A protein surface that mixes many carboxylates with arginines and nonpolar side chains poses a chemical problem: a binder must cover the nonpolar parts while replacing the water it strips from the charges. Such was the site on this target, a plasmid pRiA4b Orf3-like domain-containing protein from Massilia. All structures and binding effects here were computed, with no experimental measurements.

Target sequence: MSGIFTMVIECVGGRHFKEPYQFVLDVPVESTLGDLASYILGMLDFEDDDHLDEFYLANGTHGKKTWFTPDGEWDEDDAHVTDIRLSKIFPLPKHKKLYYFYDFGASWCFQITKQGRQTAALAANRYPCIVSETGAKPKEFGDNEDWD

Starting antibody Fv: VH: DVQLQESGPSLVKPSQTLSLTCSVTGDSVTSGFWSWIRKFPGNRLEYMGYVTNKGITGYNPSLKSRISITRDTSKNQYYLDLNSVTTEDTATYYCANENEGYWGQGTLVTVSA VL: DIVLTQSPATLSVTPGNSVSLSCRASQSKFFGYHWYQQKSHESPRLLIKYTSTRASGIPSRFRGRGRGTRFRLSINSVETEDFGMYFCQQMNPYISTFGGGTKLEIK

Folding the sequences together gives this model.
């Protein structure tokens, strides 16, 4: 049986971010960062169109960033940061958290931490699965389309 | 190691009940997630329903109340009953634990007068 | 409720070339996607589970990737045994949904 990580995802920033929001997912440990991005945006009902995004490590929301890159570790043809598997990232270095930044215009920022130890996948479950959700989902484009 | 095998009639008349058996060897029906899936002429797959390790069932709404999935843990089998069949139910029927990638051989059931 | 649209319906390829098969969901959901191969007179064979994880015993030339509503199965350097039907499946926690399939055939 493959293993499961319990991931806590918290919205910590964005142009249209207004209120605390977090959710908790159980995901396979062999999920990629790309899978995780898709799960986050899908959970929030964000459109997930061709916006730029990135993952990085930092001590906090305003901490010094260390980026994941394919530079020096990956073949250029196939290697992308979004192909890195969670099992190769966790455990994080002491005091580091994982951040997901989406849409440089809206500047959405999500803090990601692993809760507890890896567990075994349950034969009766399908993954990913929602463990909990707290707060009101943010609106991707705010209350109105405030136009120029 | 794990094998699933469908058995039952290959021909059923309209308005009758289609009944199939899945025999499981190498694993227990009291573990995992056990499904019935069918493939229509023209290669379209339809998920029909499931029974879990705890005996909880779930059914595709498109089959409404025509479908019933049951199991017999002493025989290590689970079953499909599909009531009031029509020619549109002609398909190859598979039992599967698709979470783990196990599928039966499939059995073609033709619904014809 | 979710419709999966696979494209193209048929894809002709010369062995040795690489291909990418598309599965598009009608809505963006956080569910994972399985990919299956089915050859004539055989049962479906699980290739990829939960979008990107190869199933046990599946060659590394098969890769799954996707995000949002767009999911792909890539086959690098197609071999003659790879021809057949390919299906995607959205792994809803209850009732899952299959795509309509893509036939991969020799050019």
């Amino acid at each position: 049986m493959s293993g499961i990580f319990t991931m806590v995802i918290e919205c910590v920033g964005g142009r249209h971010f207004k209120e605390p929001y977090q959710f908790v997912l159980d995901v396979p440990v062999e999920s990629t960062l790309g899978d995780l991005a898709s799960y986050i945006l899908g959970m929030l009902d964000f459109e997930d169109d061709d916006h730029l995004d990135e993952f990085y490590l930092a001590n906090g929301t305003h901490g010094k960033k260390t980026w994941f890159t394919p530079d020096g570790e990956w073949d250029e043809d196939d290697a992308h940061v979004t192909d890195i598997r969670l099992s190769k990232i966790f455990p994080l270095p002491k005091h580091k958290k994982l951040y997901y930044f989406y849409d440089f215009g809206a500047s959405w920022c999500f803090q990601i931490t692993k809760q507890g130890r890896q567990t075994a996948a349950l034969a009766a479950n399908r993954y990913p699965c929602i463990v909990s959700e707290t707060g009101a989902k943010p609106k991707e484009f705010g209350d109105n389309e405030d136009w120029d | 190691d794990v094998q699933l095998q469908e058995s039952g009639p290959s021909l059923v008349k309209p308005s009758q009940t289609l009944s199939l058996t899945c025999s499981v060897t190498g694993d227990s029906v009291t573990s995992g997630f056990w499904s019935w899936i069918r493939k229509f002429p023209g290669n379209r797959l339809e998920y029909m329903g499931y029974v879990t390790n705890k005996g909880i069932t779930g059914y595709n709404p498109s089959l409404k109340s025509r479908i019933s999935i049951t199991r017999d843990t002493s025989k290590n089998q689970y079953y499909l009953d599909l009531n009031s069949v029509t020619t549109e139910d002609t398909a190859t029927y598979y039992c599967a634990n698709e979470n783990e990638g196990y599928w039966g051989q499939g059995t073609l059931v033709t619904v014809s007068a | 409720d979710i419709v999966l649209t696979q494209s193209p319906a048929t894809l002709s390829v010369t062995p040795g070339n690489s291909v990418s098969l598309s599965c598009r969901a009608s809505q963006s959901k956080f569910f994972g996607y399985h990919w299956y191969q089915q050859k004539s007179h055989e049962s479906p064979r699980l290739l990829i589970k939960y979008t990107s994880t190869r199933a046990s015993g599946i060659p590394s030339r098969f890769r799954g990737r996707g995000r949002g509503t767009r999911f792909r199965l890539s086959i690098n350097s197609v071999e003659t045994e790879d021809f057949g039907m390919y299906f995607c499946q959205q792994m809803n926690p209850y009732i899952s949904t299959f795509g309509g399939g893509t036939k991969l055939e020799i050019k």

H: and L: mark the binder's heavy and light chains, each numbered sequentially, and residues without a prefix belong to the target. Each mutant was compared with the parent, the best design up to that point.

The first mutation, L:Y50D in CDR-L2, replaced a tyrosine that rested against P28 and Y127. With L:Y50D, the binder was predicted to grip the target far worse. No reliable pose emerged. Proline and tyrosine rings suit an aromatic partner, and a short carboxylate probably could not cover them.

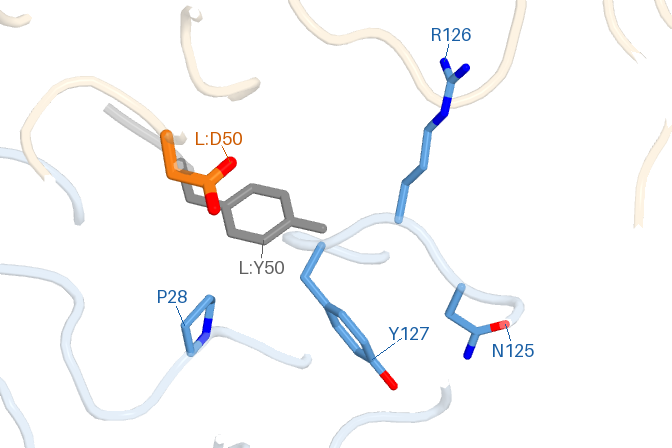
L:Y50D near P28, R126 and Y127, with the old side chain gray, the new one orange and target residues blue. These views use one predicted model apiece and draw its polar contacts as dashes; the text counts only contacts that most of the models share.

L:M91E changed a CDR-L3 methionine that lay against R126. Relative to the parent, it was expected to bind far worse, and its placement was uncertain. An acid beside an arginine looks attractive, but R126 already had a salt bridge with H:E98. A second carboxylate may have cost more to dehydrate than it returned.

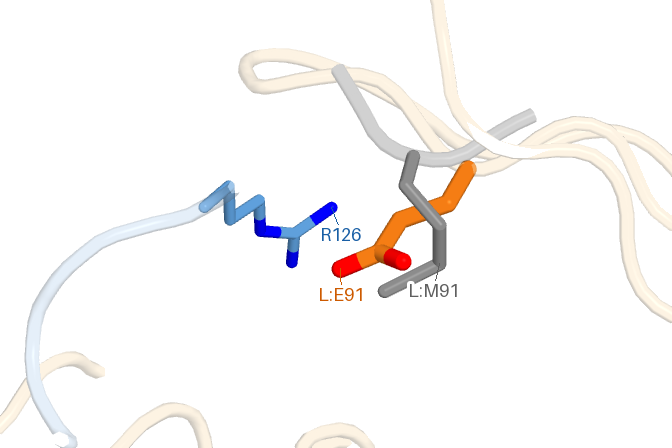
L:M91E beside R126.

The next mutant combined H:N53S, H:E98D, H:E100K and L:F30M. H:N53 had contacted A124, H:E98 had paired with R126, and H:E100 had grazed A123. L:F30, in CDR-L1, had covered a hydrophobic patch of L25, Y39, M43, P128 and I130. The bottom line was much poorer predicted binding, with no dependable pose. A shortened acid or the loss of the ring could have mattered, but no single mutation could be blamed.

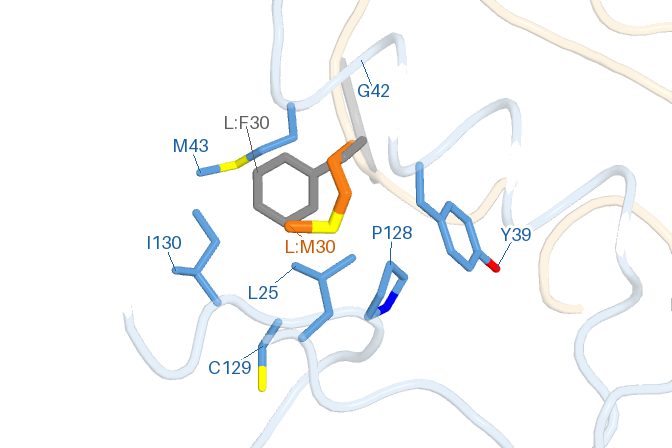
L:F30M among L25, Y39, M43, P128 and I130.

L:F30D came with L:Y94F, altering the phenylalanine on that patch and a CDR-L3 tyrosine whose backbone hydrogen-bonded to R126. With this pair, the modelled grip was worse. The complex could not be placed with confidence. Charge on a nonpolar patch was the likelier cause, since phenylalanine can make the same backbone bond as tyrosine, though neither mutation was tried alone.

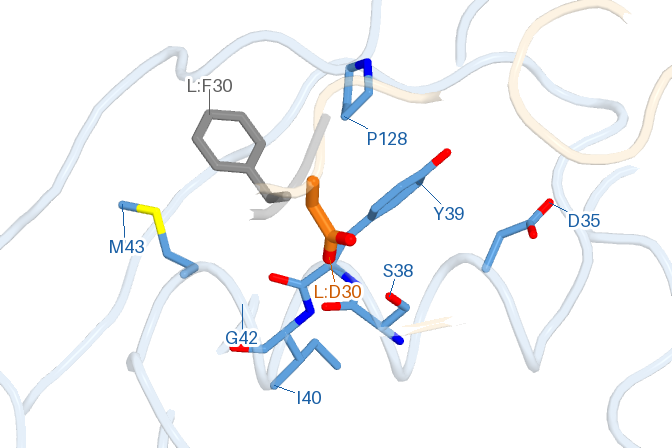
L:F30D, laid onto the parent's pose, near Y39, M43 and P128.

L:G32A added a methyl group to a CDR-L1 glycine at the edge of Y39, Y127 and P128. Relative to the parent, it was predicted to bind better, and it became the new parent. The alanine touched the same residues just as lightly. Elsewhere, L:S52 gained a hydrogen bond to R85, while the L:R63 salt bridge to D78 and the L:G68 backbone bond to D48 disappeared. These contacts did not clearly explain the gain; alanine may have steadied the loop by restricting its backbone.

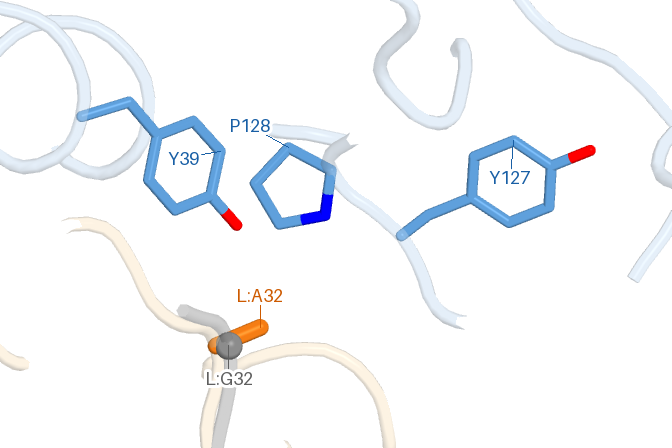
L:G32A beside Y39, Y127 and P128.

L:F30I replaced only the ring that now lay on Y39, G42, M43, P128 and I130. The bottom line was much poorer computed binding, without a credible pose. Isoleucine is thoroughly hydrophobic, so shape was probably at issue: its branch next to the backbone may have fitted the loop or the patch badly.

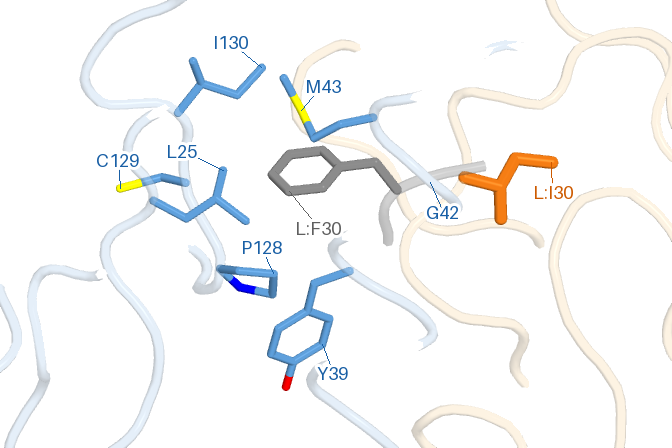
L:F30I among Y39, G42, M43, P128 and I130.

H:E98Q neutralized the CDR-H3 glutamate that paired with R126. With H:E98Q, the binder was expected to grip worse. The glutamine hardly reached R126, and L:T51 lost its contact with D35, although H:N99 gained a hydrogen bond to the A123 backbone. Because glutamine is nearly the same size as glutamate, the missing charge was the likely cause.

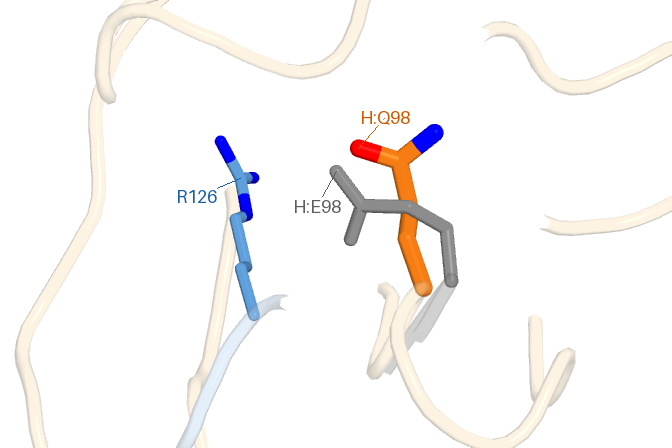
H:E98Q beside R126.

L:S96D changed a CDR-L3 serine that only brushed R126. Relative to the parent, predicted binding was far worse, and no convincing pose was found. As with L:M91E, the surroundings of this arginine seemed unable to accommodate another acid.

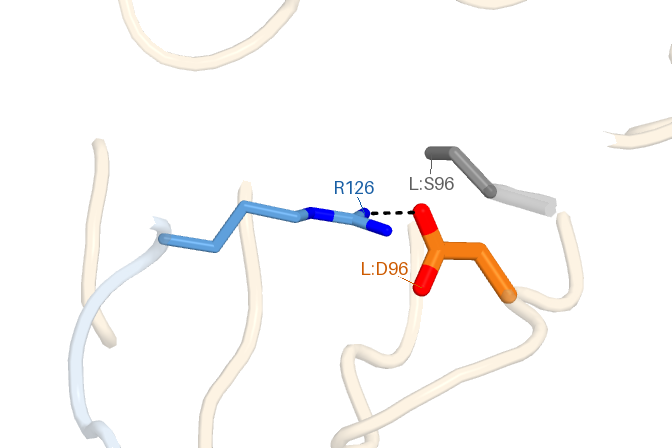
L:S96D beside R126.

L:T51I and L:T53I altered CDR-L2 threonines, the first lying against D35 and the second skimming E30 and R85. The bottom line was improved predicted binding, and this mutant became the parent. L:I51 kept D35 and also reached Y39, while L:I53 settled against M1, P28 and E30. Isoleucine retains threonine's branching but offers more hydrocarbon, which probably buried more nonpolar surface. The gain could not be divided between the two.

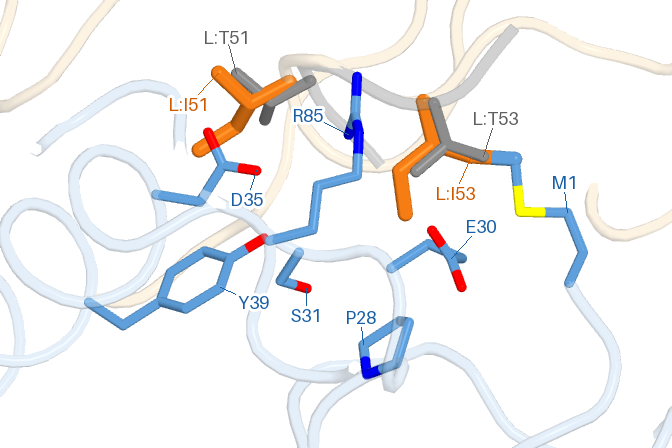
L:T51I and L:T53I near M1, P28, E30, D35 and Y39.

L:K49R and L:I51M changed a framework lysine in contact with M1 and the isoleucine on D35 and Y39. With both, the computed grip was about the same, so the parent was kept. The arginine scarcely met M1, the methionine retained both contacts, and L:S96 gained a hydrogen bond to R126. Position L:51 apparently accepted more than one nonpolar shape.

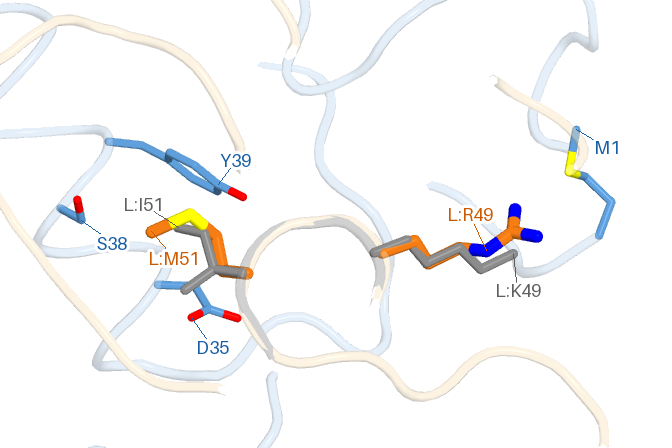
L:I51M and L:K49R near M1, D35 and Y39.

Another mutant carried L:F30A, L:S52R, L:I53G and L:N92Q. L:F30 had covered the hydrophobic patch, L:S52 had hydrogen-bonded to D35 and R85, L:I53 had contacted M1, P28 and E30, and the L:N92 backbone had bonded to R126. Relative to the parent, it was predicted to bind far worse. Its pose was unresolved. Trimming two nonpolar side chains and putting an arginine near R85 were all plausible causes, but they could not be separated.

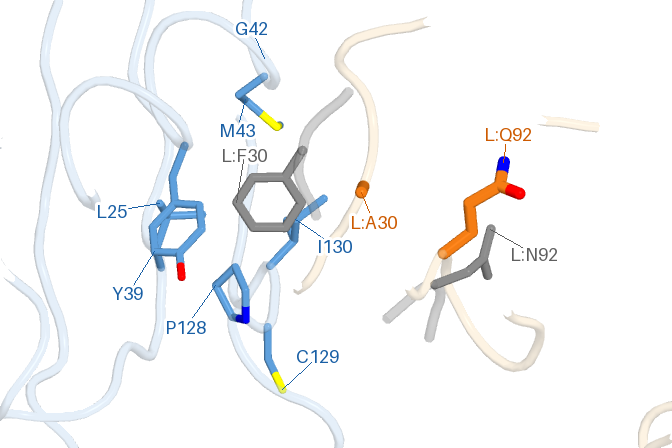
L:F30A and L:N92Q, laid onto the parent's pose, with Y39, M43, P128 and I130.

H:I56S, L:F30L, L:M91T and L:I95S were then made together. Neither isoleucine had a lasting target contact, whereas L:F30 sat on the patch and L:M91 against R126. The bottom line was improved modelled binding, and all four were carried forward. L:L30 kept L25, Y39, M43, P128 and I130, losing C129, and L:T91 still lay against R126. L:S95 added a backbone hydrogen bond to R126, while H:S56 remained out of contact. H:N99 switched its hydrogen bond from R126 to the A123 backbone, L:R67 reached A37, and the contacts of H:N53 with A124 and L:A32 with Y39 lapsed.

No one mutation could take the credit. Leucine, like phenylalanine, branches one carbon farther out than isoleucine, which may explain why it was tolerated at L:30. Threonine at L:91, unlike glutamate, brought no charge.

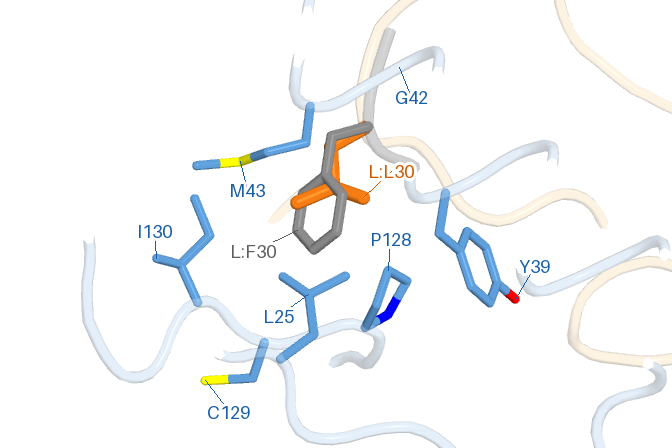
L:F30L among L25, Y39, M43, P128 and I130.

L:F31I and L:P93Q changed a phenylalanine that grazed Y39 and P128 and a proline that grazed R126. With these, the binder was expected to grip about the same, and the parent stayed. L:I31 brushed only Y39, and L:Q93 brushed R126, C129 and I130. L:L30 gained a backbone bond to G42 and H:N53 regained A124, while L:R67 lost A37. Both mutated positions were probably too peripheral to matter much.

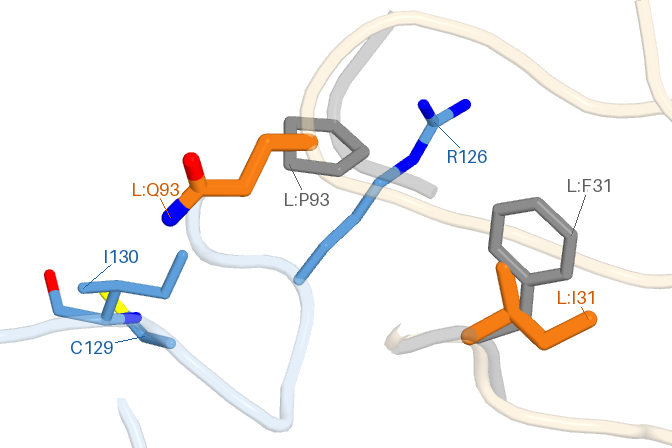
L:P93Q and L:F31I, with R126, C129 and I130.

H:S31N enlarged a CDR-H1 serine at the fringe of A123. Relative to the parent, predicted binding was essentially unchanged, and the mutation was not kept. The asparagine's contact was equally faint, though H:F33 now also met N125. A polar exchange at the rim presumably buried little.

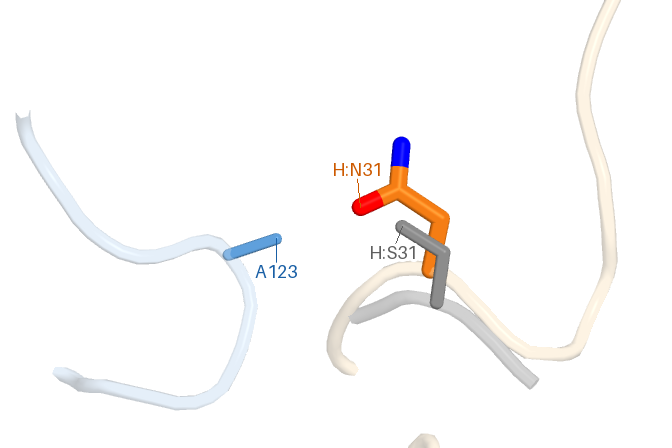
H:S31N beside A123.

H:F33Q and H:N99M replaced a ring lying on A124 and R126 and an asparagine bonded to the A123 backbone. The bottom line was little change in computed binding, so the parent stood. H:Q33 hydrogen-bonded to R126 and lay against it, H:M99 made no persistent contact, and the H:E98 salt bridge was lost. L:L30 and L:Y50 gained bonds to the backbones of G42 and Y127. The new bonds may have offset the losses, suggesting that the salt bridge was replaceable.

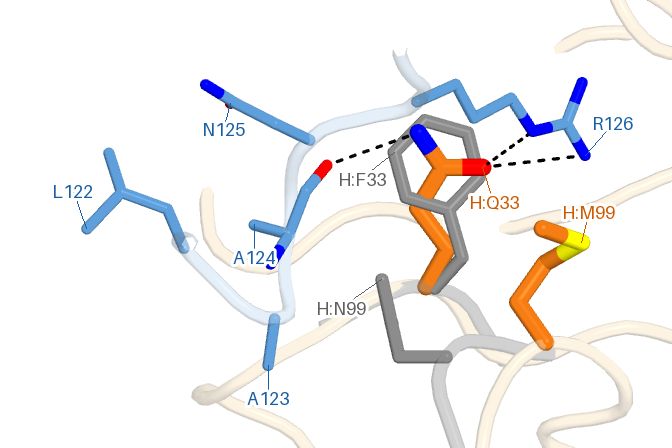
H:F33Q and H:N99M near A123, A124 and R126.

The best design overall carried H:I56S, L:F30L, L:G32A, L:T51I, L:T53I, L:M91T and L:I95S. It was predicted to bind far better than the starting Fv, with a confidently modelled interface.

Final sequence: VH: DVQLQESGPSLVKPSQTLSLTCSVTGDSVTSGFWSWIRKFPGNRLEYMGYVTNKGSTGYNPSLKSRISITRDTSKNQYYLDLNSVTTEDTATYYCANENEGYWGQGTLVTVSA VL: DIVLTQSPATLSVTPGNSVSLSCRASQSKLFAYHWYQQKSHESPRLLIKYISIRASGIPSRFRGRGRGTRFRLSINSVETEDFGMYFCQQTNPYSSTFGGGTKLEIK

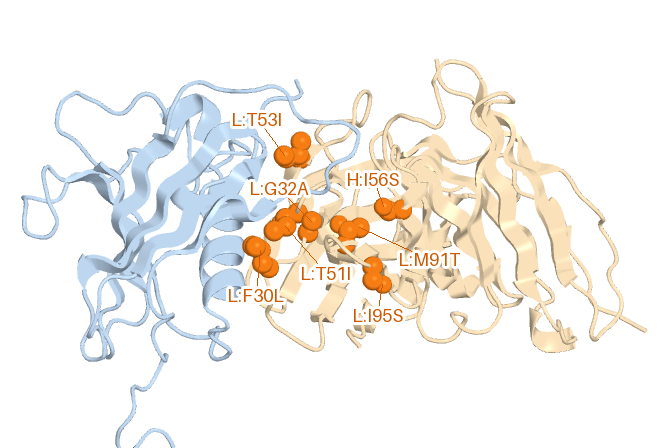
The whole final complex, with the target pale blue, the binder pale orange and side chains that differ from the start as orange spheres.

The predictions favored nonpolar cover on the light chain: leucine or phenylalanine at L:30 on the patch around Y39, M43 and P128, tyrosine at L:50 against P28 and Y127, isoleucine or methionine at L:51, and isoleucine at L:53. Alanine was preferred to glycine at L:32. Around R126 they favored glutamate at H:98, a neutral side chain at L:91, and backbone hydrogen bonds from CDR-L3. The final model also used L:S52 to bridge D35 and R85, and the framework arginines L:R63 and L:R67 to pair with target acids, although none was tested alone. The predictions argued against acids at L:50, L:91 and L:96, against isoleucine and probably very small or charged residues at L:30, and against neutralizing H:E98 without giving R126 another partner.